Mutations in a minibinder against an anti-sigma factor antagonist

The target is an anti-sigma factor antagonist from a Chloroflexota bacterium.

Target sequence: MKREMRGTMEPEIRIIAPQGRLDAAGAQPLEVELKQRIAAGETRLIVDFQETRYIGSNGLRVLLAALKQAQEQGGALKLCGLIARLKEIFVMAGFDRVFEIFETREDAEKSFRN

Starting binder sequence: SEEERERSLAEVVAKFAKRKKLNESEVEELEEYAARLARAFKRAGFGDEDEEKELAEIIFEFLFSA

Every structure here is a prediction, and every binding outcome is inferred from those structures rather than measured.

The first mutant, p.Tyr33Arg, replaces a tyrosine in binder helix 2 that rests on target Met92 and hydrogen-bonds to the backbone of Met92 and Ala93. Predicted binding is essentially unchanged, and the starting design remains the reference. Arginine keeps both hydrogen bonds but gives up the packing and approaches the like charge of target Arg97, apparently for no net gain.

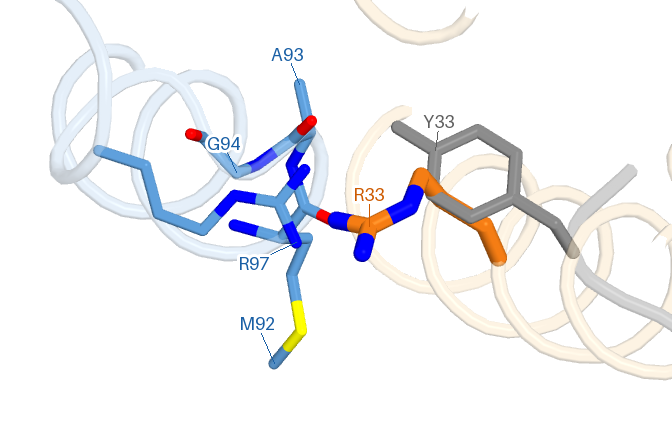
p.Tyr33Arg beside target Met92, Ala93 and Arg97, with the old side chain gray, the new one orange and target residues blue. Here and below, any dashes link polar atoms that lie close in one sampled model; some don't hold up in repeat predictions, and the text doesn't count them.

In p.Arg36Val + p.Ala44Asp, both mutations fall in helix 2, where Arg36 lies against target Met92 and Ala44 against target Ile89. The pair underperforms in silico and is dropped. No reliable complex is predicted. A carboxylate near the target's Ile89 and Glu88 is plausibly unfavorable, but the two effects cannot be separated.

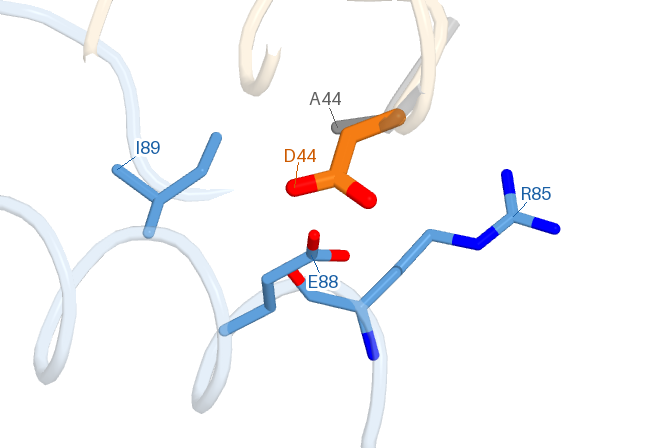
p.Ala44Asp overlaid on the reference pose, near target Arg85, Glu88 and Ile89.

Binder Glu51, in helix 3, contacts target Gly56 and Ser57 and hydrogen-bonds to the serine's backbone and side chain. With p.Glu51Phe, predicted binding stays about level, so the reference stands. The binder shifts, and the ring covers target Gly56, Ser57 and Leu60. Added nonpolar contact may offset the lost hydrogen bonds.

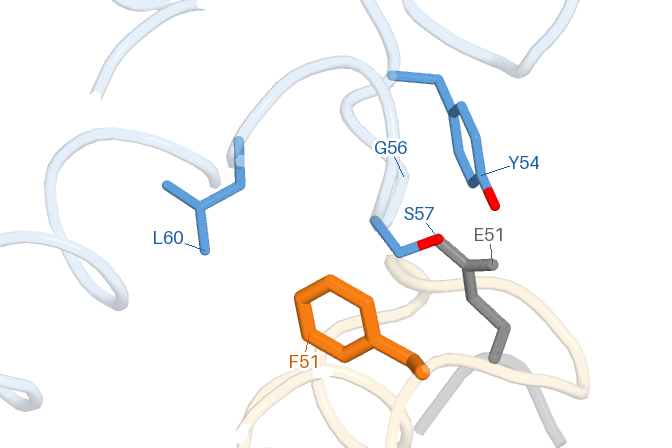
p.Glu51Phe with target Tyr54, Gly56, Ser57 and Leu60.

The mutant p.Arg43His + p.Ile59Glu alters a helix 2 arginine salt-bridged to target Glu88 and a helix 3 isoleucine touching target Ala93 and Phe95. It is predicted to bind worse and is set aside. Its docking is too uncertain to read. Losing the ion pair or placing charge on a nonpolar patch could each be responsible.

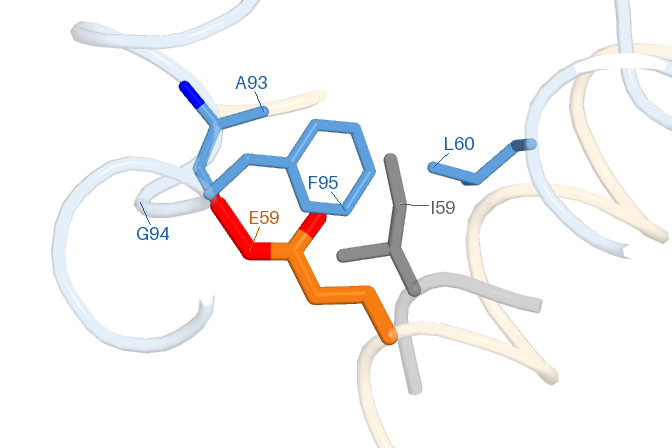
p.Ile59Glu among target Leu60, Ala93, Gly94 and Phe95.

The mutation p.Ser25Gly affects a helix 2 residue with no consistent target contact. It is predicted to improve binding, and this mutant becomes the reference. Glycine makes no steady contact either, but the binder repositions: its Arg36 now hydrogen-bonds to the backbone of target Val91 and Met92, and its Ala40 meets target Ala93, while its Glu51 loses a backbone hydrogen bond. The effect seems indirect, perhaps arising from glycine's greater backbone freedom.

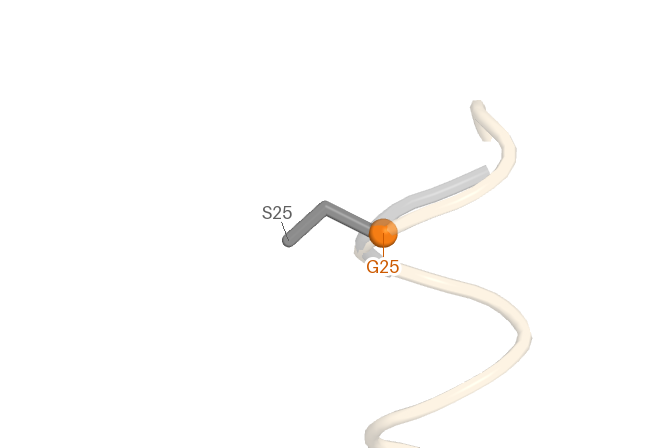
p.Ser25Gly with the old binder overlaid on the new pose and no target residue near enough to draw.

Next, p.Ala44Arg lengthens the helix 2 side chain that touches target Ile89. Predicted binding is far weaker, and alanine stays. No dependable pose emerges. The site may have little room for a long side chain, and target Arg85 nearby could repel the charge.

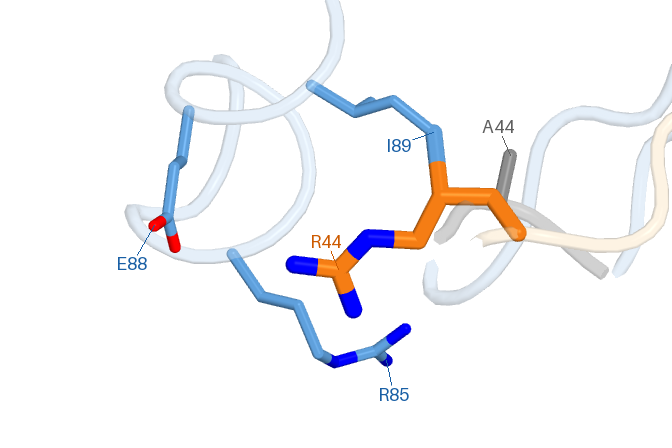
p.Ala44Arg near target Arg85, Glu88 and Ile89.

Phe46, in the loop between binder helices 2 and 3, now lies against target Gly56 and Ser57. The mutant p.Phe46Leu underperforms the reference in silico and is discarded. Leucine touches target Tyr54 instead, and the binder moves, breaking the hydrogen bonds from its Arg36. A smaller, branched side chain probably fills this site less well than a ring.

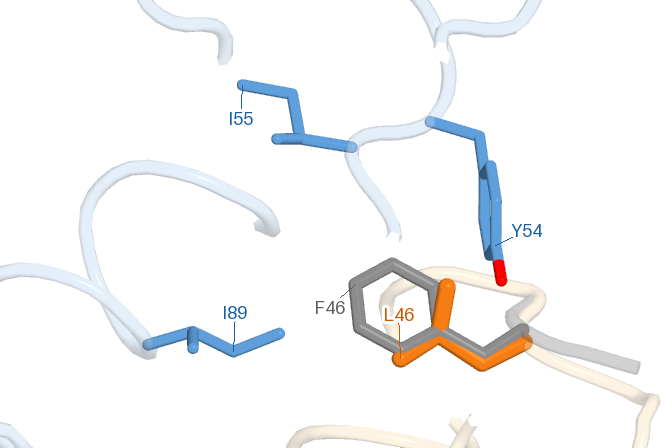
p.Phe46Leu with target Tyr54, Ile55 and Ile89, the old binder overlaid on the new pose.

The mutation p.Tyr33Arg returns in the Gly25 background, where the tyrosine hydrogen-bonds to the backbone of target Ala93. Here it is predicted to impair binding, so tyrosine is retained. Arginine finds no steady partner, and binder Arg36 loses its hydrogen bonds as the pose changes. Arginine thus seems an adequate substitute only when it can reach the target backbone, as it does in the first mutant.

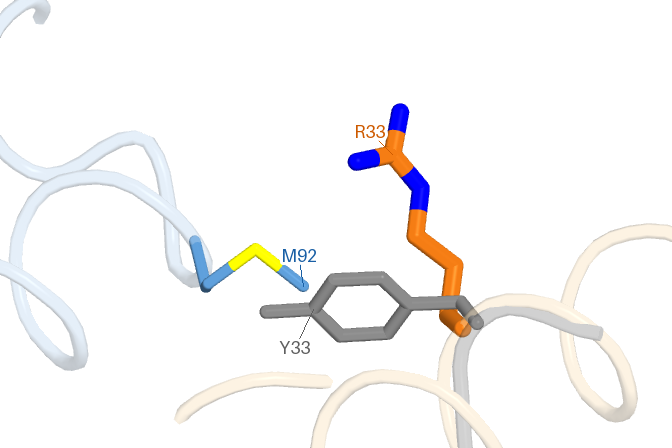
p.Tyr33Arg beside target Met92, the old binder overlaid on the new pose.

With p.Phe46Tyr, the loop ring that contacts target Gly56 and Ser57 acquires a hydroxyl. The mutant outperforms the reference in silico and replaces it. Tyrosine nestles against target Tyr54 and Leu86 and hydrogen-bonds to the backbone of target Ile55. In the adjusted pose, binder Tyr33 and Leu37 settle onto target Met92, although the Arg36 hydrogen bonds are lost. The likely advantage is a ring that both fills the site and anchors to a backbone group.

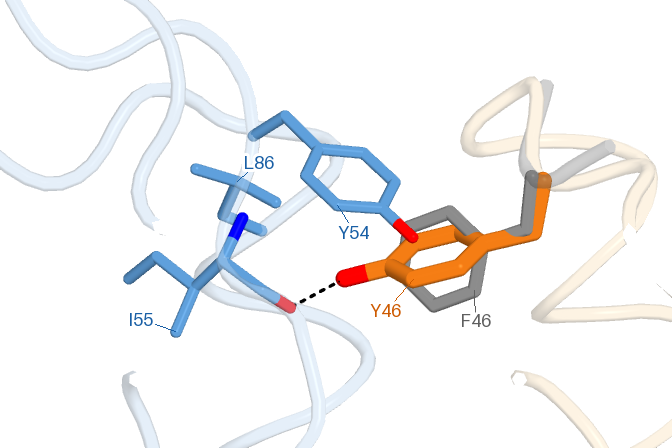
p.Phe46Tyr with target Tyr54, Ile55 and Leu86, the old binder overlaid on the new pose.

The mutant p.Leu37Glu changes the helix 2 leucine resting on target Met92. It is predicted to bind much worse and is not kept. The complex has no trustworthy pose, probably because a carboxylate sheds water at high cost and finds no compensating partner on this nonpolar surface.

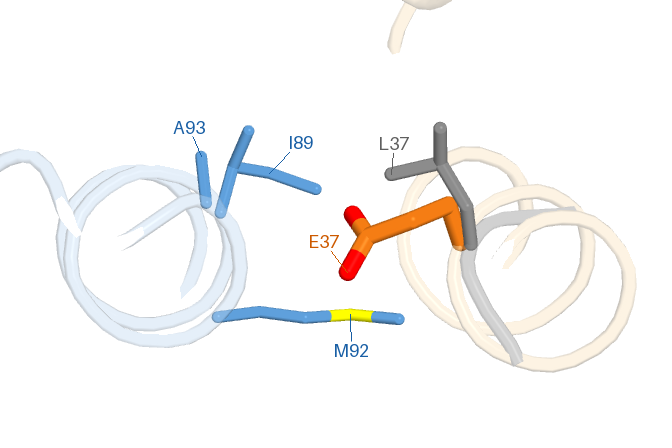
p.Leu37Glu overlaid on the reference pose, near target Ile89, Met92 and Ala93.

Binder Phe41, also in helix 2, presses on target Ile89. Adding a hydroxyl through p.Phe41Tyr makes predicted binding far weaker, and phenylalanine stays. The ring still meets Ile89, and the small changes elsewhere hardly explain the loss. Unlike the hydroxyl at position 46, this one gains no hydrogen bond to the target and may be buried unsatisfied.

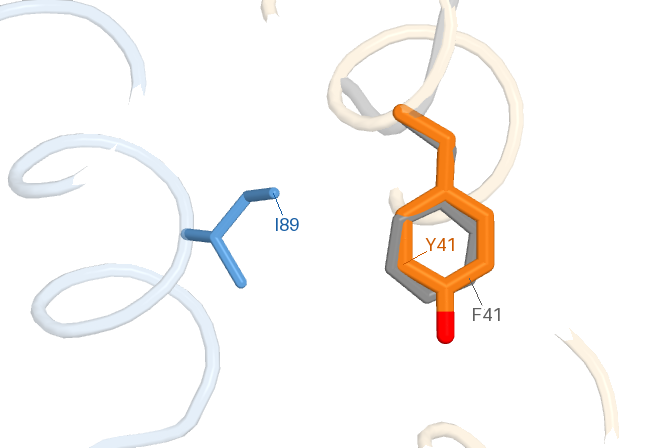
p.Phe41Tyr beside target Ile89.

In helix 3, p.Leu55Lys replaces a leucine that covers target Gly56, Ser57 and Leu60. The mutant underperforms severely in silico and is dropped. Lysine touches the same residues, but binder Ile58 loses target Leu60 and binder Ile59 loses target Phe95. Its hydrocarbon stem can imitate leucine, whereas its charged tip is presumably costly to bury.

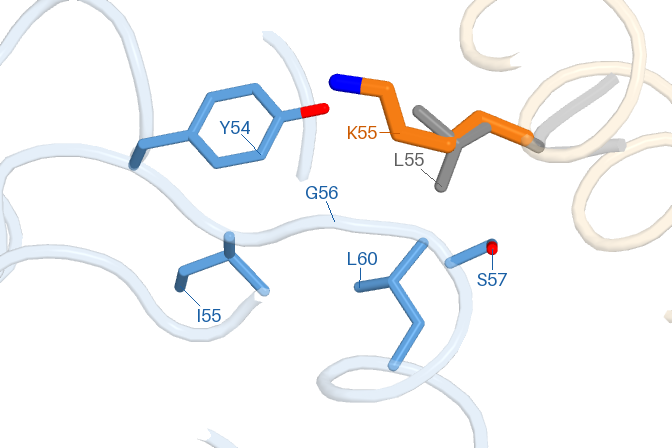
p.Leu55Lys with target Gly56, Ser57 and Leu60.

The mutant p.Gly47Met + p.Phe62Asn combines a loop position lacking steady target contact with a helix 3 ring that lies on target Gly94, Phe95 and Val98. Predicted binding is stronger, and both mutations enter the reference. Met47 makes no lasting contact, while Asn62 still touches Phe95 and hydrogen-bonds to the backbone of target Ala93. That bond is a plausible contributor, but Met47 could act through the loop's shape, and neither mutation is tested alone.

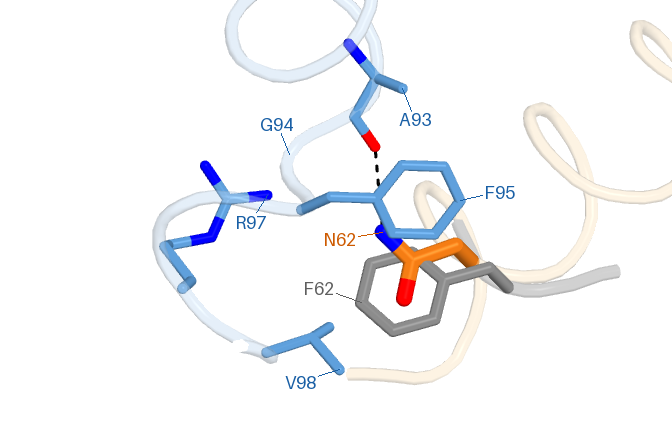
p.Phe62Asn with target Ala93, Gly94, Phe95 and Val98.

Two helix 3 glutamates change in p.Glu51Val + p.Glu54Val: Glu51 hydrogen-bonds to target Ser57, and Glu54 touches that serine and forms a salt bridge with target Arg61. The pair is predicted to impair binding greatly and is rejected. No convincing docking remains. Valine can make neither polar interaction and is a poorer helix former. Since Glu51 tolerates phenylalanine in the starting design, its hydrogen bonds may be only part of the explanation.

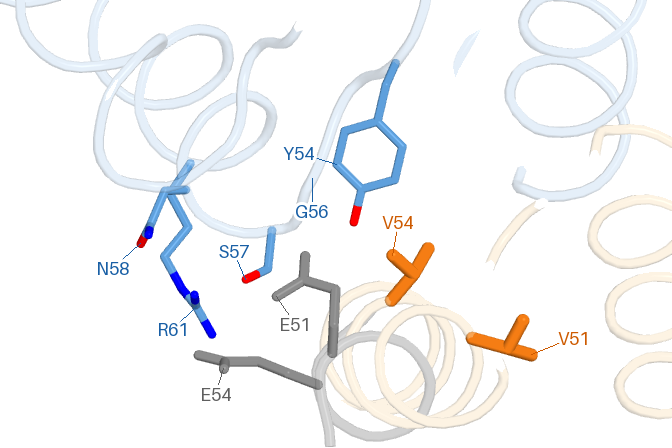
p.Glu51Val + p.Glu54Val overlaid on the reference pose, near target Gly56, Ser57 and Arg61.

The mutation p.Asn62Glu replaces the amide that bonds to the backbone of target Ala93 and touches target Phe95. Predicted binding is much weaker, so asparagine stays. Glutamate only grazes target Val98, and binder Leu37, Phe41 and Ala44 lose contacts. A carboxylate cannot donate a hydrogen bond to a backbone carbonyl, which is asparagine's likely role.

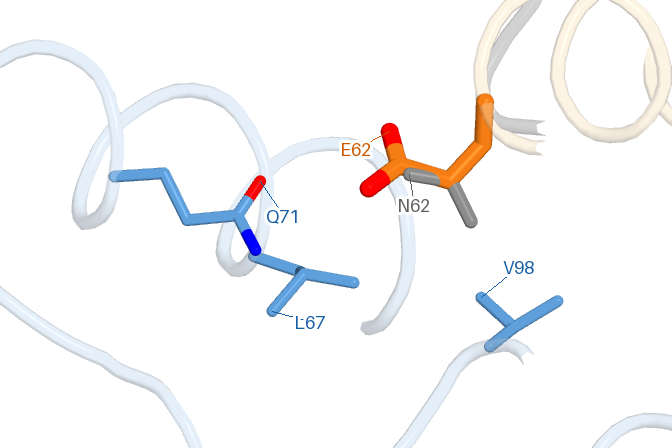
p.Asn62Glu with target Leu67, Gln71 and Val98, the old binder overlaid on the new pose.

With p.Asn62Gln, the same amide beside target Ala93 and Phe95 is extended by one methylene. This mutant is predicted to bind far worse and is not adopted. Glutamine keeps the Phe95 contact but not the hydrogen bond, suggesting that reach matters as much as the functional group.

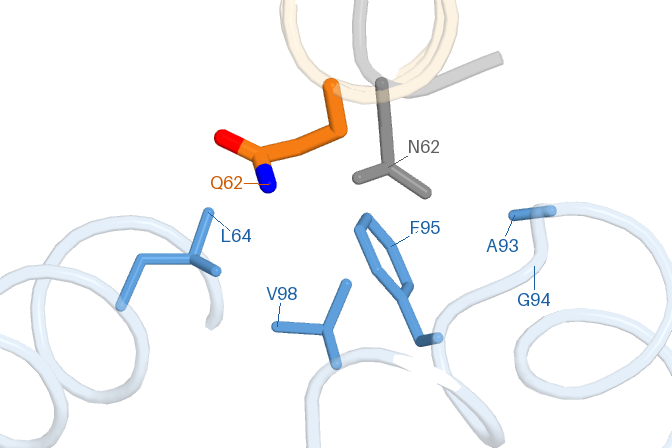
p.Asn62Gln with target Leu64, Ala93, Phe95 and Val98.

In p.Asn62Leu, a nonpolar side chain of similar shape takes asparagine's place at target Ala93 and Phe95. It underperforms by a wide margin in silico, leaving the reference unchanged. Leucine touches Phe95 but cannot form the hydrogen bond, and binder Leu63 loses target Ala93. All three replacements of asparagine lack that bond, which points to its importance in this background.

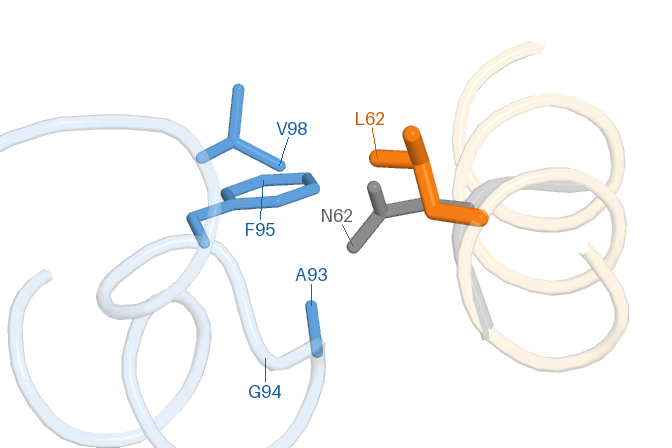
p.Asn62Leu with target Ala93, Gly94, Phe95 and Val98.

The best design overall is p.Ser25Gly + p.Phe46Tyr + p.Gly47Met + p.Phe62Asn. It is predicted to bind far better than the starting design, with a confidently modelled interface.

Final binder sequence: SEEERERSLAEVVAKFAKRKKLNEGEVEELEEYAARLARAFKRAGYMDEDEEKELAEIIFENLFSA

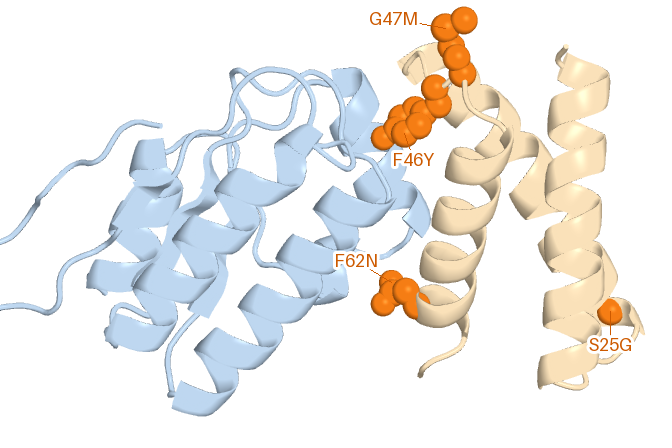
The final complex, with the target pale blue, the binder pale orange and the side chains that differ from the start as orange spheres.

Against this target, the predictions favor nonpolar packing secured by a few precisely placed hydrogen bonds. Binder Leu37 and Phe41 cover target Met92 and Ile89, small Ala44 fits beside target Arg85, and Leu55, Ile58 and Ile59 line the surface formed by target Gly56, Ser57, Leu60 and Ala93. Binder Tyr33, Tyr46 and Asn62 reach the target backbone at Met92, Ile55 and Ala93, respectively. Binder Arg43 and Glu54 pair with target Glu88 and Arg61, and Glu51 bonds to target Ser57, though the individual worth of these contacts is less certain. Gly25 is favored without touching the target, and Met47 accompanies Asn62 with its own contribution unknown.

The predictions disfavor charge at binder positions 37, 44 and 55, a hydroxyl on the ring at 41, leucine at 46, and valine at both 51 and 54. At position 62, neither a longer polar side chain nor a similarly shaped nonpolar one stands in for asparagine.